Q: An arginine on one of the target's helices faces an aspartate of the binder. What are these proteins?

A: The target is a proteobacterial sortase system OmpA family protein from an unclassified Methylibium, possibly just one domain of it. The binder is a nanobody, numbered sequentially. All structures and outcomes here come from computation, not measurement.

Q: These are the sequences.

Target: MVKGVAAGKKAVISGYHDATGDPDKNVELAKQRALAVRDALKAAGVAEDKIELKKPEQLNAGDAAEARRVEVKLE

Starting binder: EVQLVESGGGLVQPGGSLRLSCAASGRTFNIFLMGWYRQAPGKGRELVAGIFWYDGSTGYADSVKGRFTISRDNAKNTLYLQMNSLRPEDTAVYYCAFFLGSRRGGTIIFYDYWGQGTLVTVSS

Modelled complex:
Amino acid sequence: MVKGVAAGKKAVISGYHDATGDPDKNVELAKQRALAVRDALKAAGVAEDKIELKKPEQLNAGDAAEARRVEVKLE
Amino acid sequence: EVQLVESGGGLVQPGGSLRLSCAASGRTFNIFLMGWYRQAPGKGRELVAGIFWYDGSTGYADSVKGRFTISRDNAKNTLYLQMNSLRPEDTAVYYCAFFLGSRRGGTIIFYDYWGQGTLVTVSS
């Protein structure tokens, strides 16, 4: 992933949450997940202009643990 | 399936040192990133230090560079944070986090695991 960004690709980060609990808290938790990954990439030397954060979204996964995740795509 | 237990927090005087430990148990396949995060009263959770599993590269928040050192013991599945020259501003709950990666085509999926937190108070 860090090597892919060094090759000119962009890291696109998406945080996700499940459908349970308070919707506002779930969106904030998904944002915090994405920011935790973004901060780690920055600390490892990934330039901020190579990192894009997408709006948090809900996954309709059957298992809540599967929905609580972060996805990173190299584009 | 991964359990993280932090230890080593406590009360310390400014200028002092503490060493935090994070013991991981359970299935730790495909670890991608390990890190220490902290949350001070009234603030969001912020990265303090991170280490990538594959190449061991490290990163630090600017506020702790030169004072804190992250390290790991792969045989013990333990992550450490050595904190030197502590300041009152370092007072926070410190959380250990492991990010396990799974690849699905061109996407890497991270599942985050967090410990319960260990309180560090820096005060006279």

How do they meet?

A: The binder's CDR3 pairs backbone to backbone with target strand residues V70 and V72, and its D112 forms a salt bridge with that arginine, R33. Binder L33, Y37, L47, F52, F99 and W114 cover the target helix from A36 to A44. Each round makes replacements in the current lead, initially this design.

Q: How would D55->S change the binder's engagement with the target?

A: Predicted engagement is about unchanged. Neither side chain at this CDR2 position makes a steady target contact, so the lead stays.

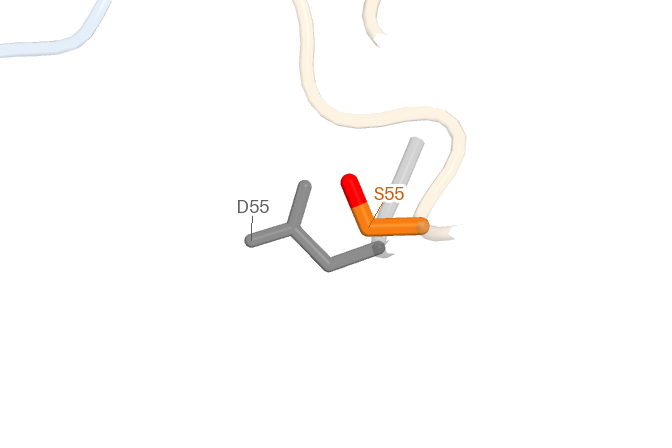
D55->S, with no target residue near enough to draw; close-ups show old side chains in gray, new ones in orange and target residues in blue. Only one of the repeated predictions is pictured each time, with dashes for its possible hydrogen bonds; the text goes by what most predictions agree on, which may be fewer bonds.

Q: Does I108->N, in CDR3, undermine what the current lead does well?

A: No, it is predicted to keep pace, and the lead stays. Both residues touch target M1 and hydrogen-bond to V72 through the backbone, which probably explains why a polar side chain is tolerated.

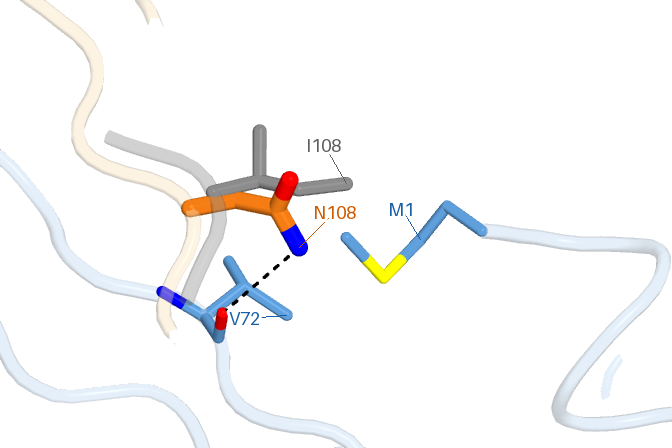
I108->N beside target M1 and V72.

Q: Does the variant with I109->T and D112->W, both in CDR3, bind more tightly?

A: No, less tightly in the prediction, so it is dropped. I109 lies against target R69 and E71, and D112 pairs with R33, but the variant has no reliable placement. Reduced packing or the lost charge could be responsible.

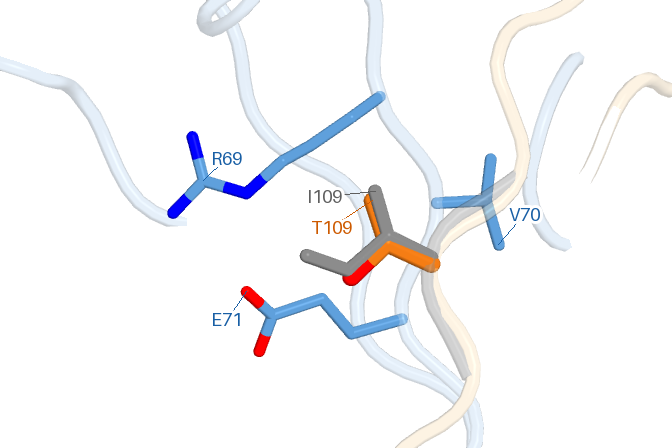
I109->T with target R69, V70 and E71.

Q: Is binding lower or higher after G59->L?

A: Predicted binding is lower, and the glycine stays. This CDR2 residue grazes target A43 and A44, while the variant cannot be positioned with confidence. A leucine may be too bulky so near the helix.

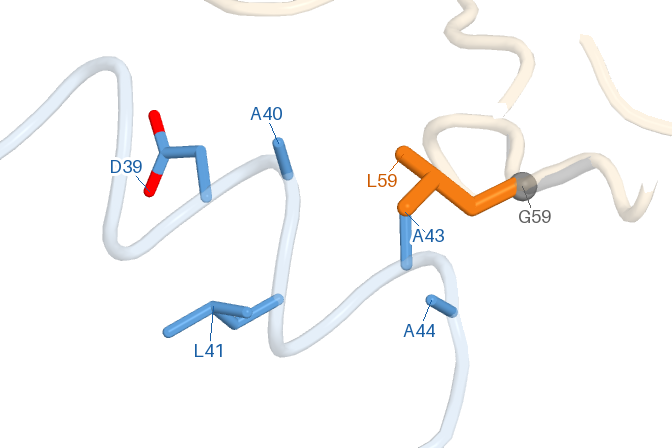
G59->L laid onto the earlier pose, near target A40, A43 and A44.

Q: Is the variant with I31->V and I108->V likely to gain or lose affinity?

A: Likely neither, by prediction, so the lead stays. Binder position 31, in CDR1, has no steady contact either way. V108 loses the packing on target M1 but keeps the backbone bond to V72, apparently the more important contact.

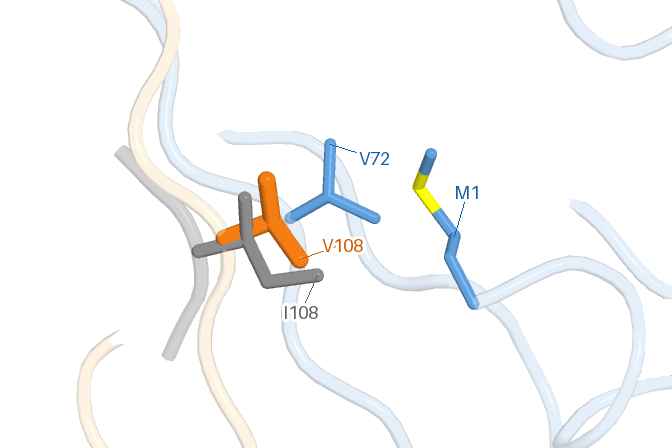
I108->V beside target M1 and V72.

Q: How would F52->T, in CDR2, change engagement?

A: Modelled engagement holds, with no change of lead. The ring rests on target V2 and A44, whereas threonine reaches only A44. The V2 contact seems dispensable.

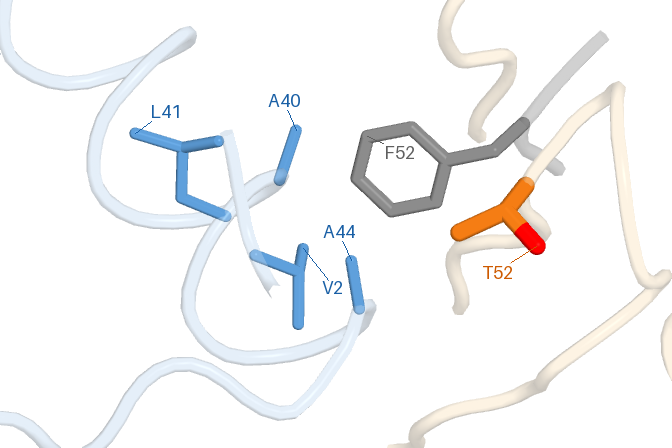
F52->T with target V2, A40, L41 and A44.

Q: Do F99->D and D112->E, in CDR3, undermine the lead?

A: Yes, predicted binding falls, and both are dropped. F99 covers target A36 and V37, and D112 pairs with R33; the variant's pose is uncertain. Glutamate preserves the charge, so an aspartate on a nonpolar patch is the likelier problem, though this pairing cannot establish that.

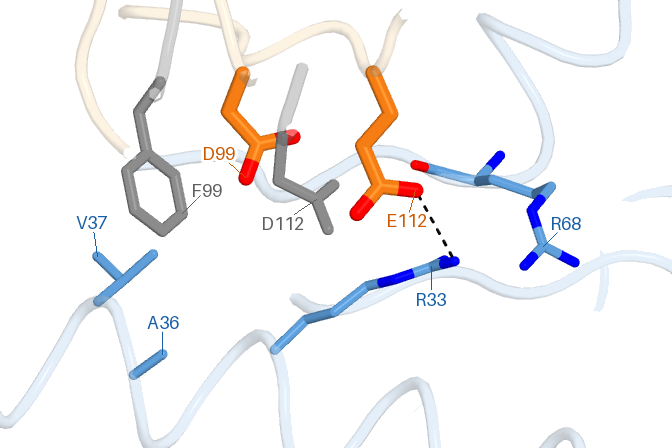
F99->D and D112->E with target R33, A36 and V37.

Q: With T58->L and D112->Y, does the binder hold on more tightly?

A: No, about as tightly in the model, so the lead stays. Binder position 58, in CDR2, loses a faint touch on target A43. Y112 lies against R33 without a salt bridge. Binder L47 gains a hydrogen bond to target D39, Y111 reaches A65, W114 shifts from A36 to Q32, and F32 leaves M1. The new contacts may offset the lost charge pair.

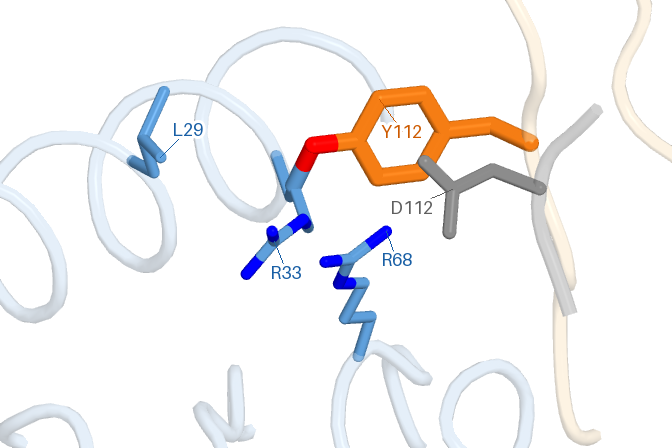
D112->Y with target L29, R33 and R68.

Q: Is binding lower or higher after F99->T and D112->K?

A: Lower, as computed, and neither is kept. No dependable pose emerges. Threonine offers less cover for target A36 and V37, and lysine brings a positive charge toward R33, so either could contribute.

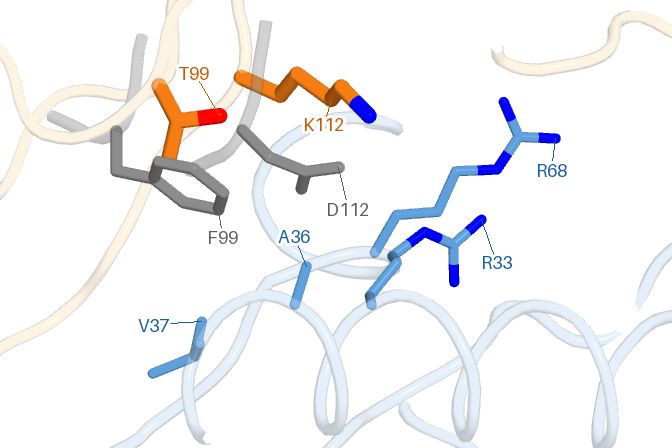
F99->T and D112->K with target R33, A36 and V37.

Q: Would G106->I with I109->R, both in CDR3, gain or lose affinity?

A: Predicted affinity holds, and the lead stays. G106 only brushes the target, while I106 forms a backbone bond with L74. R109 keeps the packing on target R69 and E71 and adds a salt bridge to E71, but sits near the like charge of R69. Binder R104 moves away from R69, and F110 leaves M1. Gains and costs may cancel.

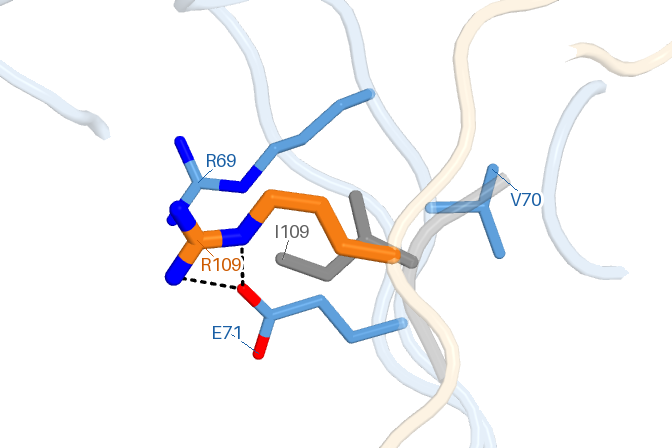
I109->R with target R69, V70 and E71.

Q: How would T58->V and I109->L change engagement?

A: Computed engagement is much the same, so neither is adopted. V58 loses the light touch on target A43, and L109 keeps E71 but lets go of R69. Neither lost contact appears essential.

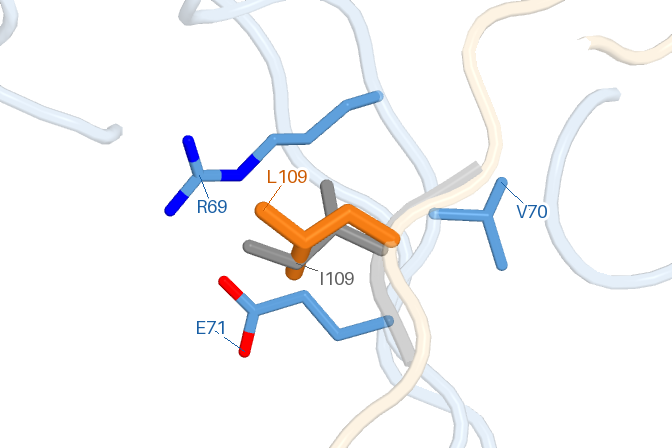
I109->L with target R69, V70 and E71.

Q: Does F110->L, in CDR3, undermine the lead?

A: No, it is predicted to build on it, and becomes the current lead. Phenylalanine packs against target M1 and V72, whereas leucine settles against V37 and V70, keeping the backbone bond to V70. Binder L47 also gains target A40. The smaller, branched side chain probably fits better between helix and strand.

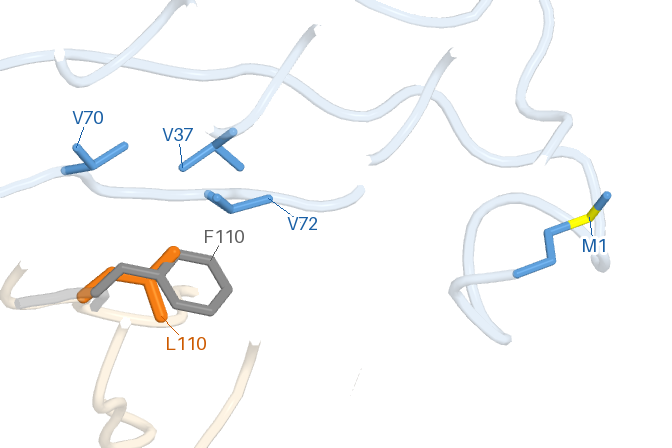
F110->L among target M1, V37, V70 and V72.

Q: Does adding D55->S and Y111->K make binding tighter?

A: Yes, far tighter in the prediction, and both join the current lead. In CDR3, Y111 rests on target E66 and R69; K111 instead lies along R68 and hydrogen-bonds to its backbone. S55 gives up a slight touch on target M1 and V2, and binder F99 leaves A36. Since D55->S alone is neutral in the starting design, the flexible lysine plausibly drives the gain, though it is not tested alone.

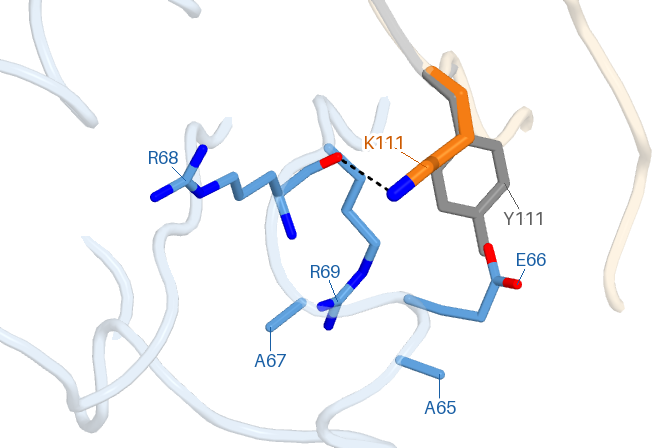
Y111->K with target E66, R68 and R69.

Q: Is binding lower or higher after L110->R?

A: Far lower, by prediction, so leucine stays. L110 contacts target V37 and bonds to the V70 backbone, while the variant finds no convincing pose. This nonpolar site probably cannot accommodate a long, charged side chain.

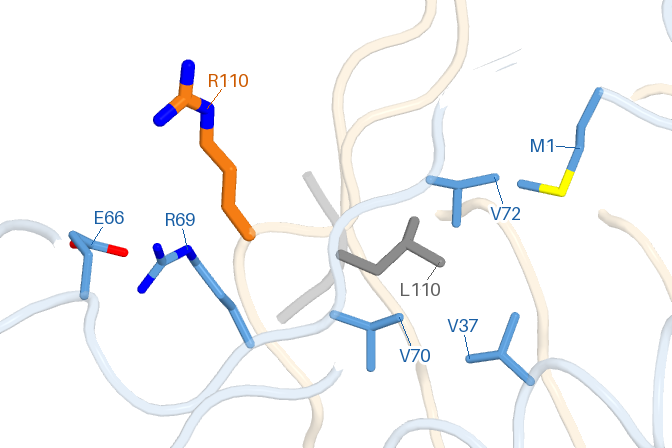
L110->R laid onto the earlier pose, near target V37, V70 and V72.

Q: Is T58->A likely to gain or lose affinity?

A: Neither is expected, and the lead stays. Both residues only skim target A43 and A44. Binder L33 gains target L41, and S57 and G59 hydrogen-bond to the backbone of A44 and A43 respectively, while F52 leaves A40. These shifts bring no evident net benefit.

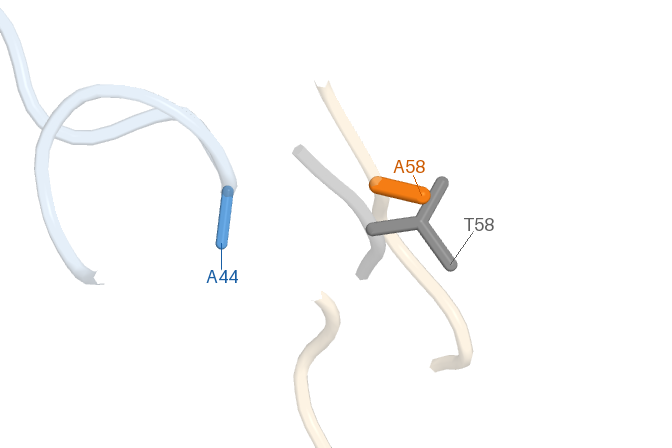
T58->A beside target A44.

Q: How would F99->Y change engagement?

A: It weakens predicted engagement and is dropped. Both rings rest on target V37, but binder F52 loses A40. The added hydroxyl may suit this nonpolar surface poorly, though the contacts do not clearly explain the decline.

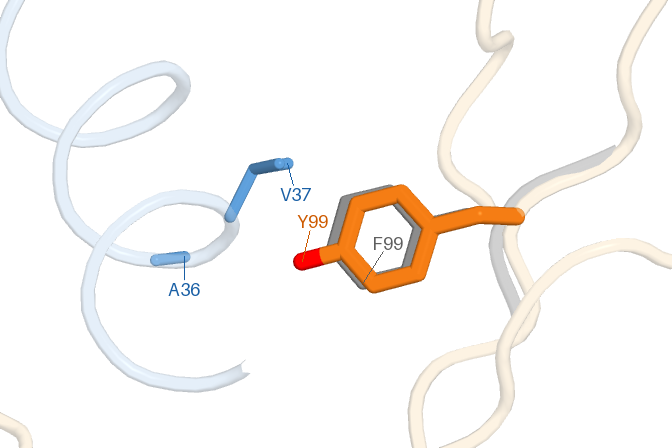
F99->Y with target A36 and V37.

Q: Does F99->V undermine the lead?

A: Yes, severely in the prediction, so phenylalanine stays. F99 covers target V37, while the variant cannot be reliably placed. Valine is nonpolar too, but probably too short to fill the space.

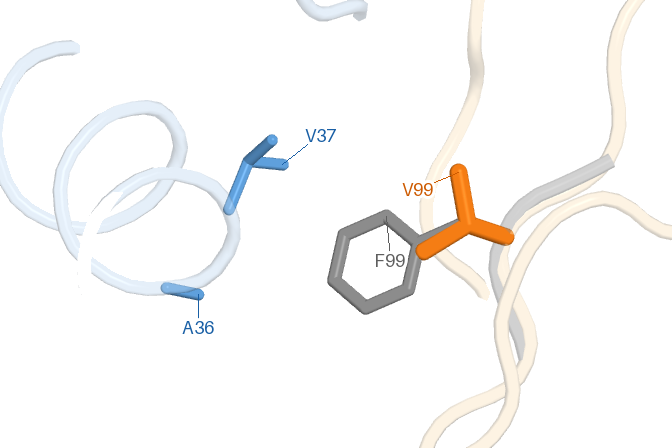
F99->V laid onto the earlier pose, near target A36 and V37.

Q: Does the variant with Y54->D and T58->A bind more tightly?

A: No, just as tightly in the model, and the lead stays. Binder position 54, in CDR2, has no steady contact before or after. A58 still skims target A43 and A44, and the surrounding shifts match those of T58->A alone, suggesting the aspartate adds little.

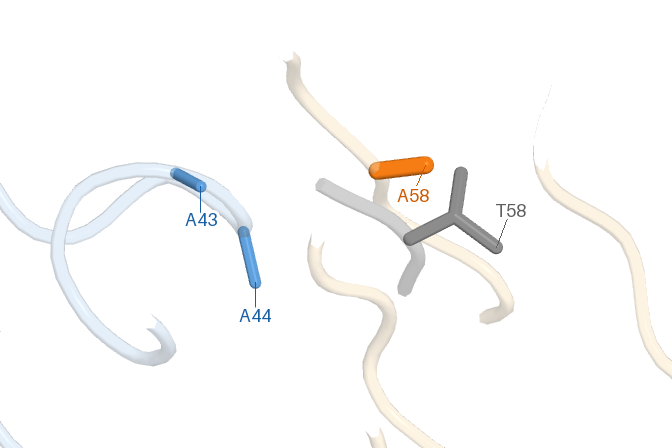
T58->A beside target A43 and A44.

Q: Which design comes out best overall?

A: The one carrying D55->S, F110->L and Y111->K. Its predicted binding is far better than the starting design's, with moderate confidence in the interface.

Final binder: EVQLVESGGGLVQPGGSLRLSCAASGRTFNIFLMGWYRQAPGKGRELVAGIFWYSGSTGYADSVKGRFTISRDNAKNTLYLQMNSLRPEDTAVYYCAFFLGSRRGGTIILKDYWGQGTLVTVSS

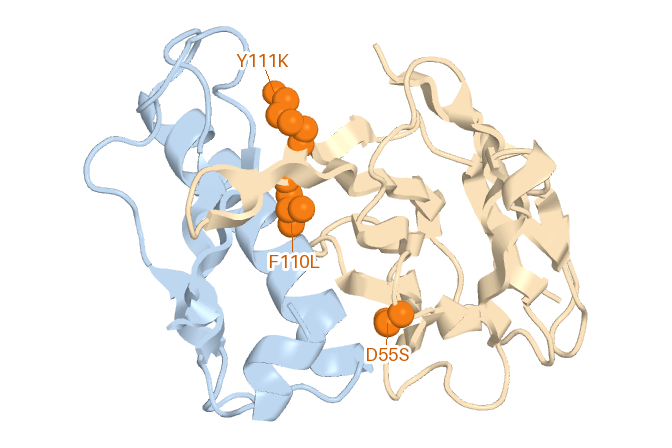
The final complex, with the target pale blue, the binder pale orange and side chains that differ from the start as orange spheres.

Q: What does this target want from a binder?

A: The predictions favor a CDR3 that pairs with the target strand at V70 and V72 and covers V37 with well-fitted nonpolar side chains: phenylalanine at binder position 99 and leucine at 110. They favor lysine at 111, reaching the backbone of target R68, at least alongside serine at 55. Aspartate at 112 suits target R33, although tyrosine is tolerated in one combination. Binder L33, Y37, L47, F52 and W114 complete the cover of the helix.

Binder positions 31, 52, 54, 55, 58, 106, 108 and 109 each accept some change without a predicted gain. The predictions disfavor shrinking F99 or making it more polar, putting arginine at 110, and replacing G59 with something as bulky as leucine.